Biochemist: What is the target?

Structural biologist: A protein from Hyphomicrobiales containing a HicB-like antitoxin domain. The site spans strands, loops and neighbouring helices.

Biochemist: The target sequence is: MNYAIALIHEENGSFGISFPDFPGCISTASTIDEVIAKGGQALALHVEGMMEDGKTLPHLRGVRELRADPEMADWFEDATVAAIGVDLPKRVVRINISIDQGLLERIDRTAKALGQSRSAFLADAAKLHIADN

The starting antibody Fv is: VH: QVQLVQSGAEVKKPGASVKVSCKASGYKFTKYYITWVRQAPGQGLEWMGWIRPKRDKTNYAQRLQGRVTMTTDTSTSTAYMELRSLRSDDTAVYYCARTDPYGWINLNSENPPWGQGTLVTVSS VL: DIQMTQSPSSLSASVGDRVTITCRASQSVYQSLNWYQQKPGKAPKLLISAADFLQSGVPSRFSGSGSGTDFTLTISSLQPDDFATYYCQQRYGDDSTFGQGTKLEIK

Predicted starting complex, target first:
């Protein structure tokens, strides 16, 4: 479990949460408890989306490191700082597998129909089988 | 109550410059960006860029780079947008808007954070 | 530039109808998507920020959903006051581009 620093701001009776290391990862709610929960969910989906897009996941900076960044310093002035748990996939490794040609063709057709790469399809299938056992 | 009040309509010739003002009140001016958006007659909205007051940090639309300058005067809570080398296709209503740096806002819609708009007409 | 494509470009509907307007981004903008309403001669009005957060004072018949590249604005029961042009805007990219707009006309 890794932790991403989040900034929580209140305005007009509502709360917003943002993640300095994940631009565009934001959520809003009417209470601080809700915004923390929604923020965690938004972060998990954001990481999943970055992985699906083939993007490199960022280095998770701590509060001291973020406060030292001139681009970030002003955003801390009125913020509640939180550390939000997130599962980051470990280093992607290249593997070689042997698989029946006919099965591979069905995998590729199904993945294409779902808008996935071969690797994404296989990883999702493995995750489901692991969760069932 | 949040208000943004813009300067009046202007008529300009091609090649001239225009500077539109946007006076803010009812909130801490330095806490938010001022975003400029324009709308040509009968057309959609075009994002022009934003400015962070106090630090004068800016981000301009790619197609306007080199022609636009945005500034603020924090002592008067006023933002300015200057567009140079005007062309006829710069004819538009120019809006300023208060926007947040975090990608979310819970704003009172009865006091919208947009200026009333400034018509700039560029004609020979 | 991230291109934002709205669908449909125009729409006619009756009072009481459920209306949906969609917005598609050329690349993921995650949750950084706003919806605006604009009436003739007026400045745009922010309805929804962060894809799904309804702004204060906006009627609850308006809602937003989606993430990534596909977003929807829904009006659950159309009212006469909802005649307007609607715009989406992404705030993720370096340029915060708008969709081309959807004109909603009431029959």
């Amino acid at each position: 479990m890794n932790y991403a620093i989040a900034l929580i701001h209140e305005e007009n009776g509502s709360f917003g949460i943002s993640f300095p290391d994940f631009p565009g990862c934001i959520s809003t709610a009417s209470t601080i408890d809700e915004v923390i929960a929604k923020g965690g969910q938004a972060l998990a989906l954001h990481v999943e989306g970055m992985m699906e897009d083939g993007k490199t996941l960022p280095h998770l900076r701590g509060v001291r490191e973020l406060r030292a960044d001139p681009e970030m310093a002003d955003w801390f002035e009125d913020a509640t700082v939180a550390a939000i748990g997130v599962d980051l996939p470990k280093r992607v490794v290249r593997i070689n597998i042997s698989i029946d040609q006919g099965l591979l063709e069905r995998i590729d057709r199904t993945a294409k129909a779902l808008g996935q790469s071969r690797s994404a399809f296989l990883a999702d299938a493995a995750k489901l089988h692991i969760a069932d056992n | 109550q949040v208000q943004l009040v813009q300067s009046g309509a202007e008529v300009k010739k091609p090649g001239a410059s225009v500077k539109v003002s946007c006076k803010a009140s009812g909130y801490k001016f330095t806490k938010y960006y001022i975003t400029w958006v324009r709308q040509a007659p009968g057309q959609g909205l075009e994002w022009m860029g934003w400015i962070r007051p106090k630090r004068d940090k800016t981000n301009y639309a790619q197609r306007l780079q080199g022609r636009v300058t945005m500034t603020t005067d924090t002592s008067t809570s006023t933002a300015y947008m200057e567009l140079r080398s005007l062309r006829s296709d710069d004819t538009a209503v120019y809006y300023c808007a208060r926007t947040d740096p975090y990608g979310w806002i819970n704003l009172n819609s009865e006091n919208p954070p947009w200026g009333q708009g400034t018509l700039v007409t560029v004609s020979s | 530039d991230i291109q934002m494509t709205q669908s449909p470009s125009s729409l006619s509907a009756s009072v009481g109808d459920r209306v949906t307007i969609t917005c598609r981004a050329s690349q993921s903008v995650y949750q950084s998507l706003n919806w605006y309403q604009q009436k003739p001669g007026k400045a745009p009005k922010l309805l929804i920020s962060a894809a799904d957060f309804l702004q204060s004072g906006v009627p609850s018949r308006f809602s937003g959903s989606g993430s990534g590249t596909d977003f929807t604005l829904t009006i659950s029961s159309l009212q006469p006051d909802d005649f307007a042009t609607y715009y989406c805007q992404q705030r993720y990219g370096d340029d915060s581009t708008f969709g081309q707009g959807t004109k909603l006309e009431i029959k």

How do we read the results?

Structural biologist: Every structure and binding outcome is predicted from modelled complexes, not measured. H: and L: mark the heavy and light chains, each numbered sequentially; unprefixed residues belong to the target. The parent is the best design so far.

Biochemist: Say we engineer H:I105P and H:N106Q into CDR-H3. Gain, loss, or no real change in binding?

Structural biologist: A predicted gain, making this the parent. H:I105 has no stable contact, whereas proline nestles against H9, G16, I26 and T28 in a shifted pose. H:Q106 gives up the asparagine's hydrogen bond to S14, and H:L107 reaches H9. Proline may shape the loop to fit the strands, but neither substitution is tested alone.

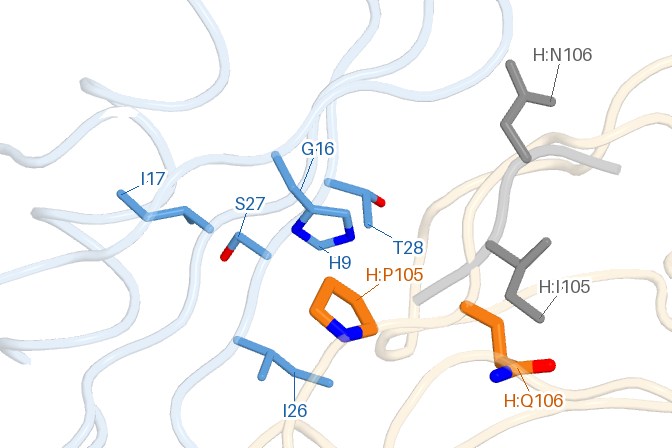
H:I105P and H:N106Q near H9, G16, I26 and T28, with old side chains gray, new ones orange and target residues blue. These views use one predicted model apiece and draw its polar contacts as dashes; the description keeps to bonds found in a majority of the models.

Biochemist: Where does a candidate with H:L107P and L:Q31N stand relative to the parent?

Structural biologist: Behind it, as modelled. The leucine lies across H9, E10, E11, S14, F15 and T28; proline keeps only E11, and the pose moves. In CDR-L1, L:N31 adds a hydrogen bond to the I26 backbone, which apparently cannot repay that lost coverage.

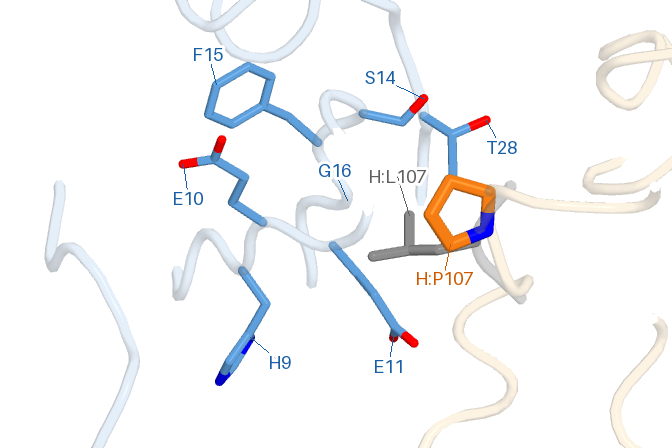
H:L107P beside H9, E11, F15 and T28.

Biochemist: Should H:G103F go into affinity maturation?

Structural biologist: Optional; predicted binding seems unaffected, so the parent stays. The CDR-H3 glycine only grazes the target, while phenylalanine rests against M72 and W75. However, H:R52 loses its packing against D74 and L:D52 its salt bridge to K38, perhaps cancelling the benefit.

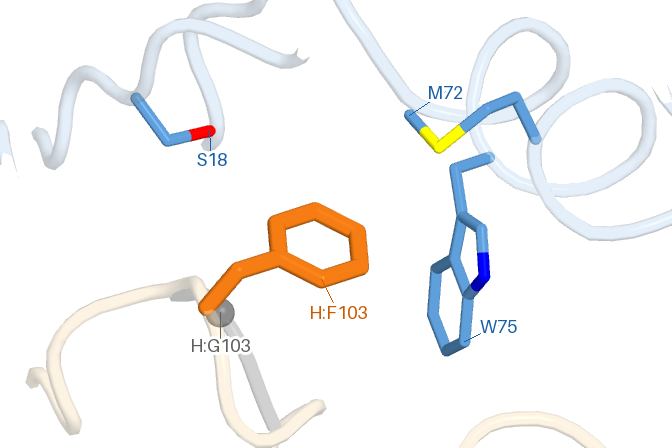
H:G103F with S18, M72 and W75.

Biochemist: Would H:P105L with L:S28Y make binding worse or better?

Structural biologist: Worse, the prediction says. L:Y28 in CDR-L1 reaches G49, where serine merely brushed D53. But leucine holds none of the proline's contacts, the pose shifts, and H:L107 leaves H9 and E10. Hydrophobicity alone seems insufficient at H:105.

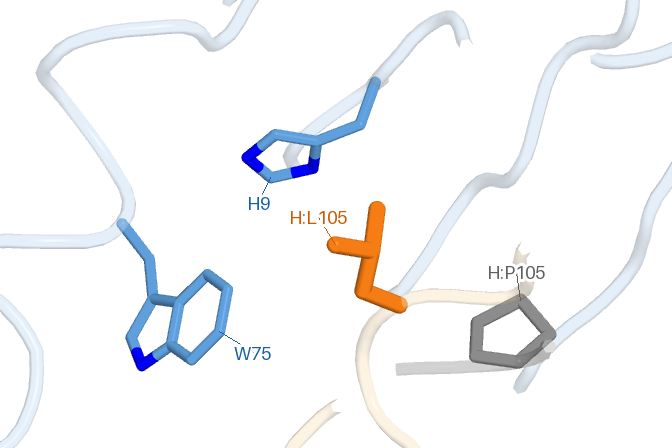
H:P105L near H9 and W75, with the old binder overlaid on the new pose.

Biochemist: Is H:P105I with L:Q31K an improvement or a regression?

Structural biologist: A predicted regression. Restoring isoleucine forfeits the proline's strand contacts, and H:L107 again loses H9. L:K31, like the glutamine, only skims G24 and I26. A new salt bridge from H:K31 to E11 does not rescue the candidate.

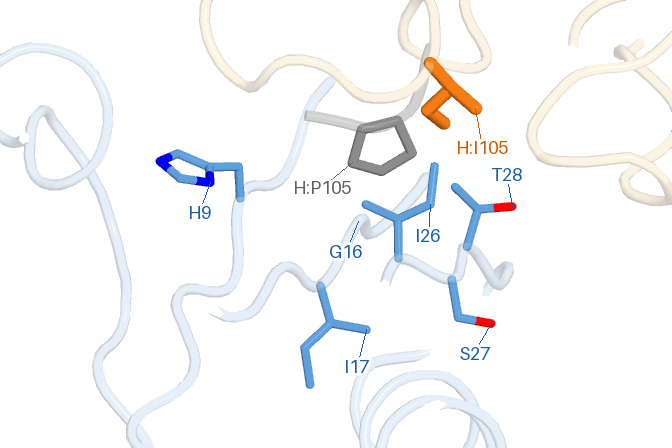
H:P105I beside H9, G16, I26 and T28.

Biochemist: Say we introduce H:K57L and H:P105A. Gain, loss, or no real change?

Structural biologist: A computed loss. Leucine in CDR-H2 cannot keep the lysine's salt bridge to E71. Alanine also makes no lasting contact, and H:L107 slips off H9 and E10. Since small and large replacements behave alike, proline's backbone constraint may be what matters.

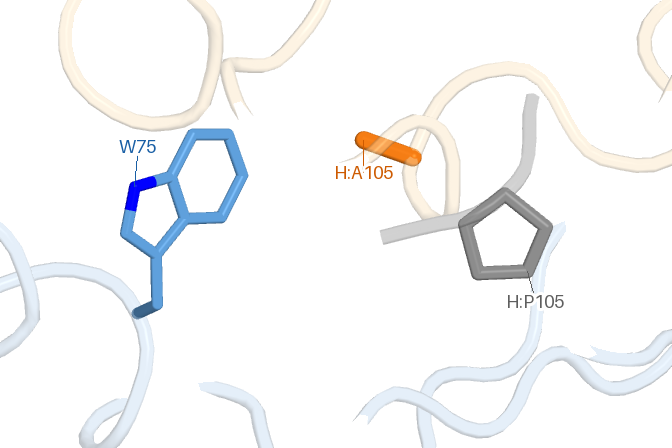
H:P105A with W75.

Biochemist: Where does H:K54R stand against the parent?

Structural biologist: Ahead in the prediction, and it becomes the parent. This CDR-H2 lysine just grazes D74, and arginine has no steady partner, so local contacts don't explain the gain. Elsewhere, backbone hydrogen bonds form from H:P105 to H9 and from L:Q31 to G24, while L:S32 loses its bond to G24.

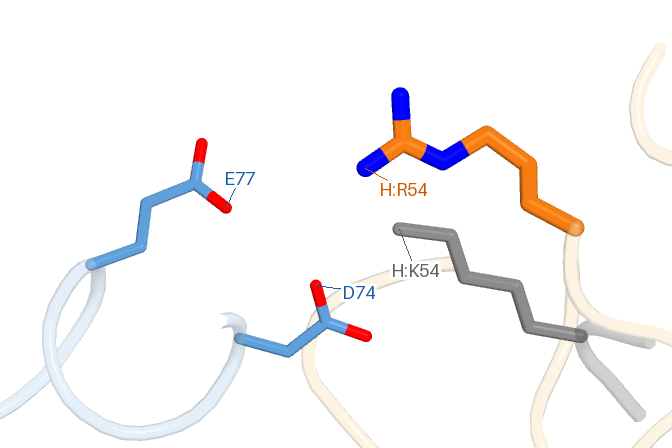
H:K54R near D74 and E77.

Biochemist: Should H:K28F, H:K57H, H:W104V and L:Q31L go into maturation together?

Structural biologist: No; they are predicted to undermine binding. Replacing the lysines removes salt bridges from CDR-H1 to E77 and from CDR-H2 to E71. H:W104 spans L7, H9, W75 and A79, whereas valine reaches only W75, and H:P105 loses H9. L:L31 keeps contact with I26 but drops the bond to G24. Any of these could contribute.

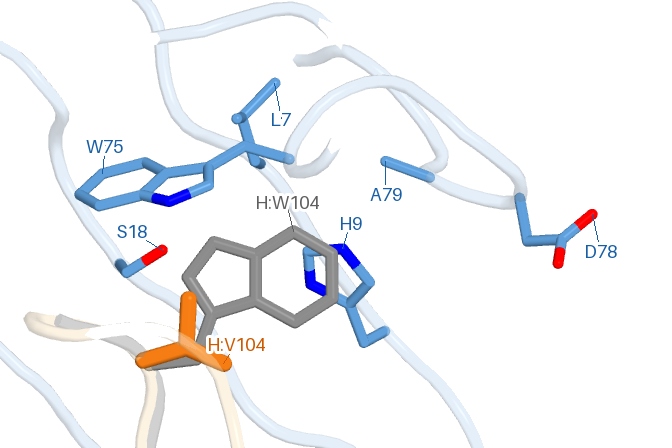
H:W104V among L7, H9, W75 and A79.

Biochemist: Would H:Y102I with H:G103F make binding worse or better?

Structural biologist: Worse, as modelled. The CDR-H3 tyrosine's faint touch on W75 disappears, while phenylalanine again meets M72 and W75. H:R54 gains a salt bridge to E77, but H:L107 loses G16 and L:Q31 its bond to G24.

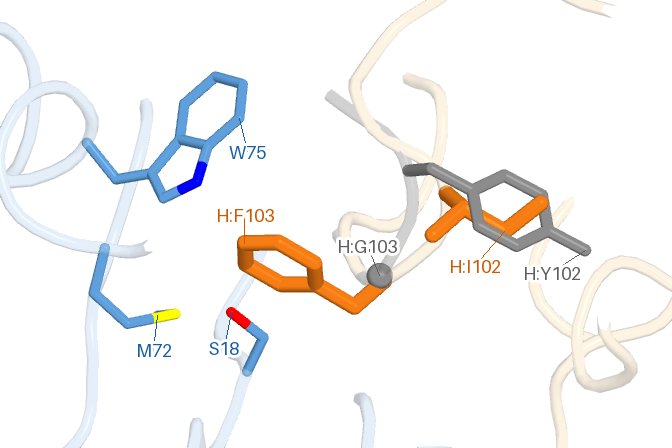
H:G103F and H:Y102I with S18, M72 and W75.

Biochemist: Is H:G103F alone an improvement or a regression on this parent?

Structural biologist: A predicted regression, though it was neutral on the earlier one. Phenylalanine swaps glycine's glancing contacts for M72 and W75, and H:R54 pairs with E77. The contacts don't account for the drop; a larger interface need not be a better one.

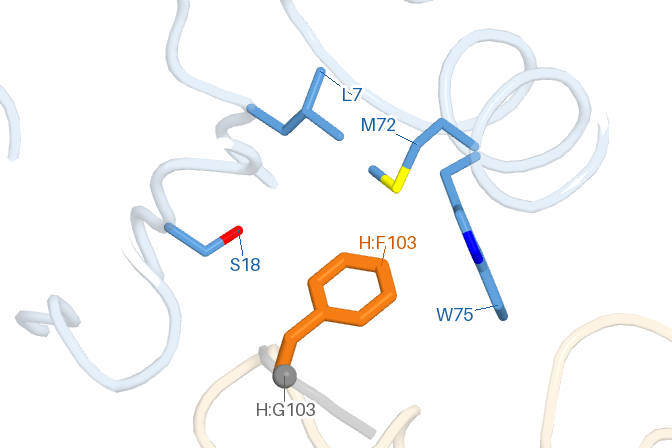
H:G103F near L7, S18, M72 and W75.

Biochemist: Say we combine H:L107K, H:S109T, L:S32D and L:F53S. Gain, loss, or no real change?

Structural biologist: A large predicted loss, with no reliable placement of the binder. In the parent, H:L107 covers the strand surface around H9 and F15, and L:F53 in CDR-L2 lies against S14, T28 and A29. H:S109 and L:S32 touch only lightly. Making both hydrophobic anchors polar is a plausible cause, though not an isolated one.

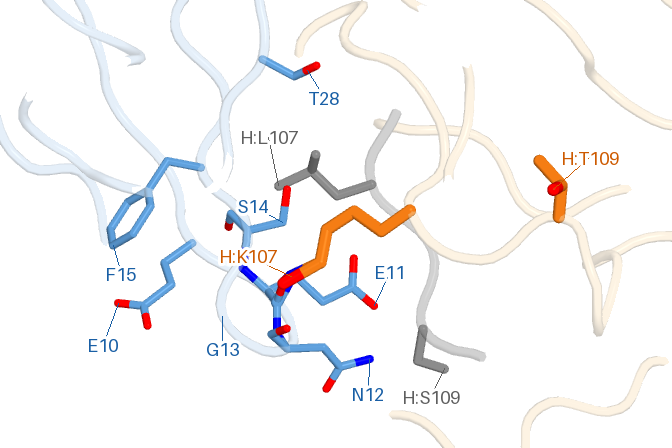
H:L107K and H:S109T near E11, N12, F15 and T28.

Biochemist: Where does H:G103F with H:W104G stand relative to the parent?

Structural biologist: Behind, in the prediction. Phenylalanine reaches W75, but glycine abandons the tryptophan's contacts and only brushes S18 and I26. As with valine there, H:P105 loses H9, suggesting that the large ring helps seat its neighbour.

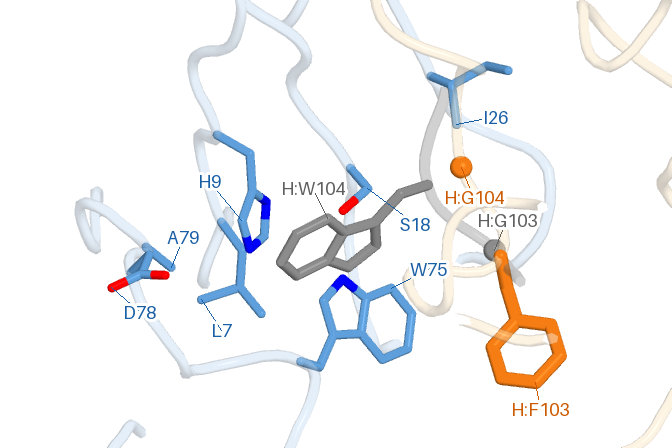
H:W104G and H:G103F with L7, H9, W75 and A79.

Biochemist: Should H:R98T, H:P105K, H:E110D and L:Y92R go into maturation?

Structural biologist: No; predicted binding falls sharply, and the pose is different. Threonine removes the H:R98 salt bridge to E11, and H:K105 pairs with E11 instead of fitting the strands. H:D110 loses a faint contact with N12. In CDR-L3, L:R92 trades the tyrosine's P23 and G24 for L45, H46 and a salt bridge to E52. The new charge pairs apparently cannot replace the old fit.

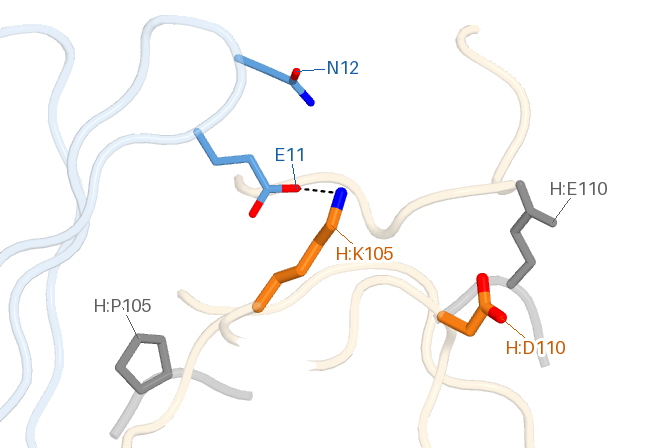
H:P105K and H:E110D near E11 and N12, with the old binder overlaid on the new pose.

Biochemist: Would H:R52Y, H:D100H, H:G103F and L:Q31L together make binding worse or better?

Structural biologist: Better, as predicted, so all are kept. In CDR-H2, tyrosine exchanges a salt bridge to D74 for a hydrogen bond, and lies against D74 and W75. H:F103 meets W75 too, along with M72. H:H100 hydrogen-bonds to E11 rather than H9, removing a negative charge near that glutamate. L:L31 moves from G24 and I26 to A42, and H:R54 pairs with E77. The credit belongs to the combination, especially as H:G103F never helps alone.

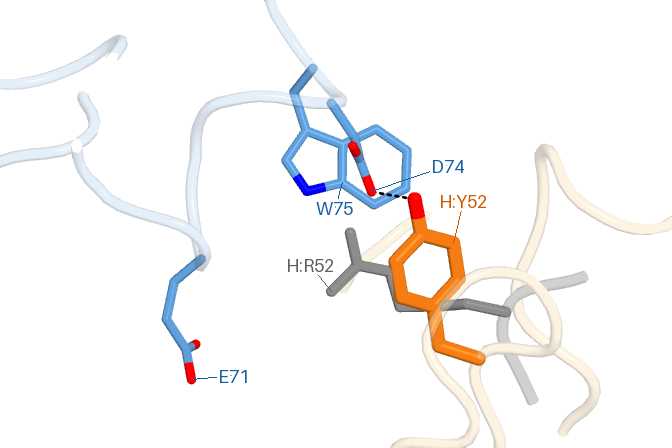
H:R52Y with E71, D74 and W75.

Biochemist: Which design is best overall?

Structural biologist: That last candidate, with a confidently modelled interface and far better predicted binding than the start. It carries H:R52Y, H:K54R, H:D100H, H:G103F, H:I105P, H:N106Q and L:Q31L.

Its sequence is: VH: QVQLVQSGAEVKKPGASVKVSCKASGYKFTKYYITWVRQAPGQGLEWMGWIYPRRDKTNYAQRLQGRVTMTTDTSTSTAYMELRSLRSDDTAVYYCARTHPYFWPQLNSENPPWGQGTLVTVSS VL: DIQMTQSPSSLSASVGDRVTITCRASQSVYLSLNWYQQKPGKAPKLLISAADFLQSGVPSRFSGSGSGTDFTLTISSLQPDDFATYYCQQRYGDDSTFGQGTKLEIK

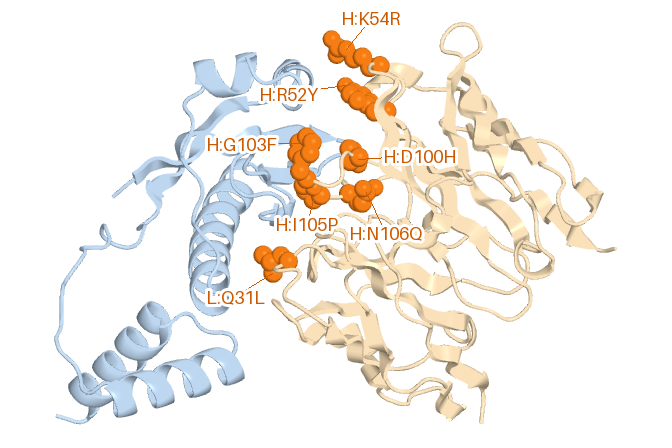
The final complex, with the target pale blue, the binder pale orange and side chains that differ from the start as orange spheres.

Biochemist: So what does this target want from a binder?

Structural biologist: The predictions favor a CDR-H3 fitted to the strands: a large aromatic at H:104 between H9 and W75, proline at H:105 against G16 and I26, and leucine at H:107 over H9 and F15. Light-chain aromatics extend the interface, with L:F53 on T28, L:Y92 on P23 and L:Y30 on H46 and M50.

The acidic residues suit positive or hydrogen-bonding partners: H:R98 and H:H100 for E11, H:R54 and H:R55 for D74, and H:K57 for E71. Rings at H:52 and H:103 suit W75 in the final combination.

Although these changes come only in groups, the predictions argue against replacing the proline, shrinking H:W104, making the hydrophobic anchors polar or stripping the positive charges that face the target's acids.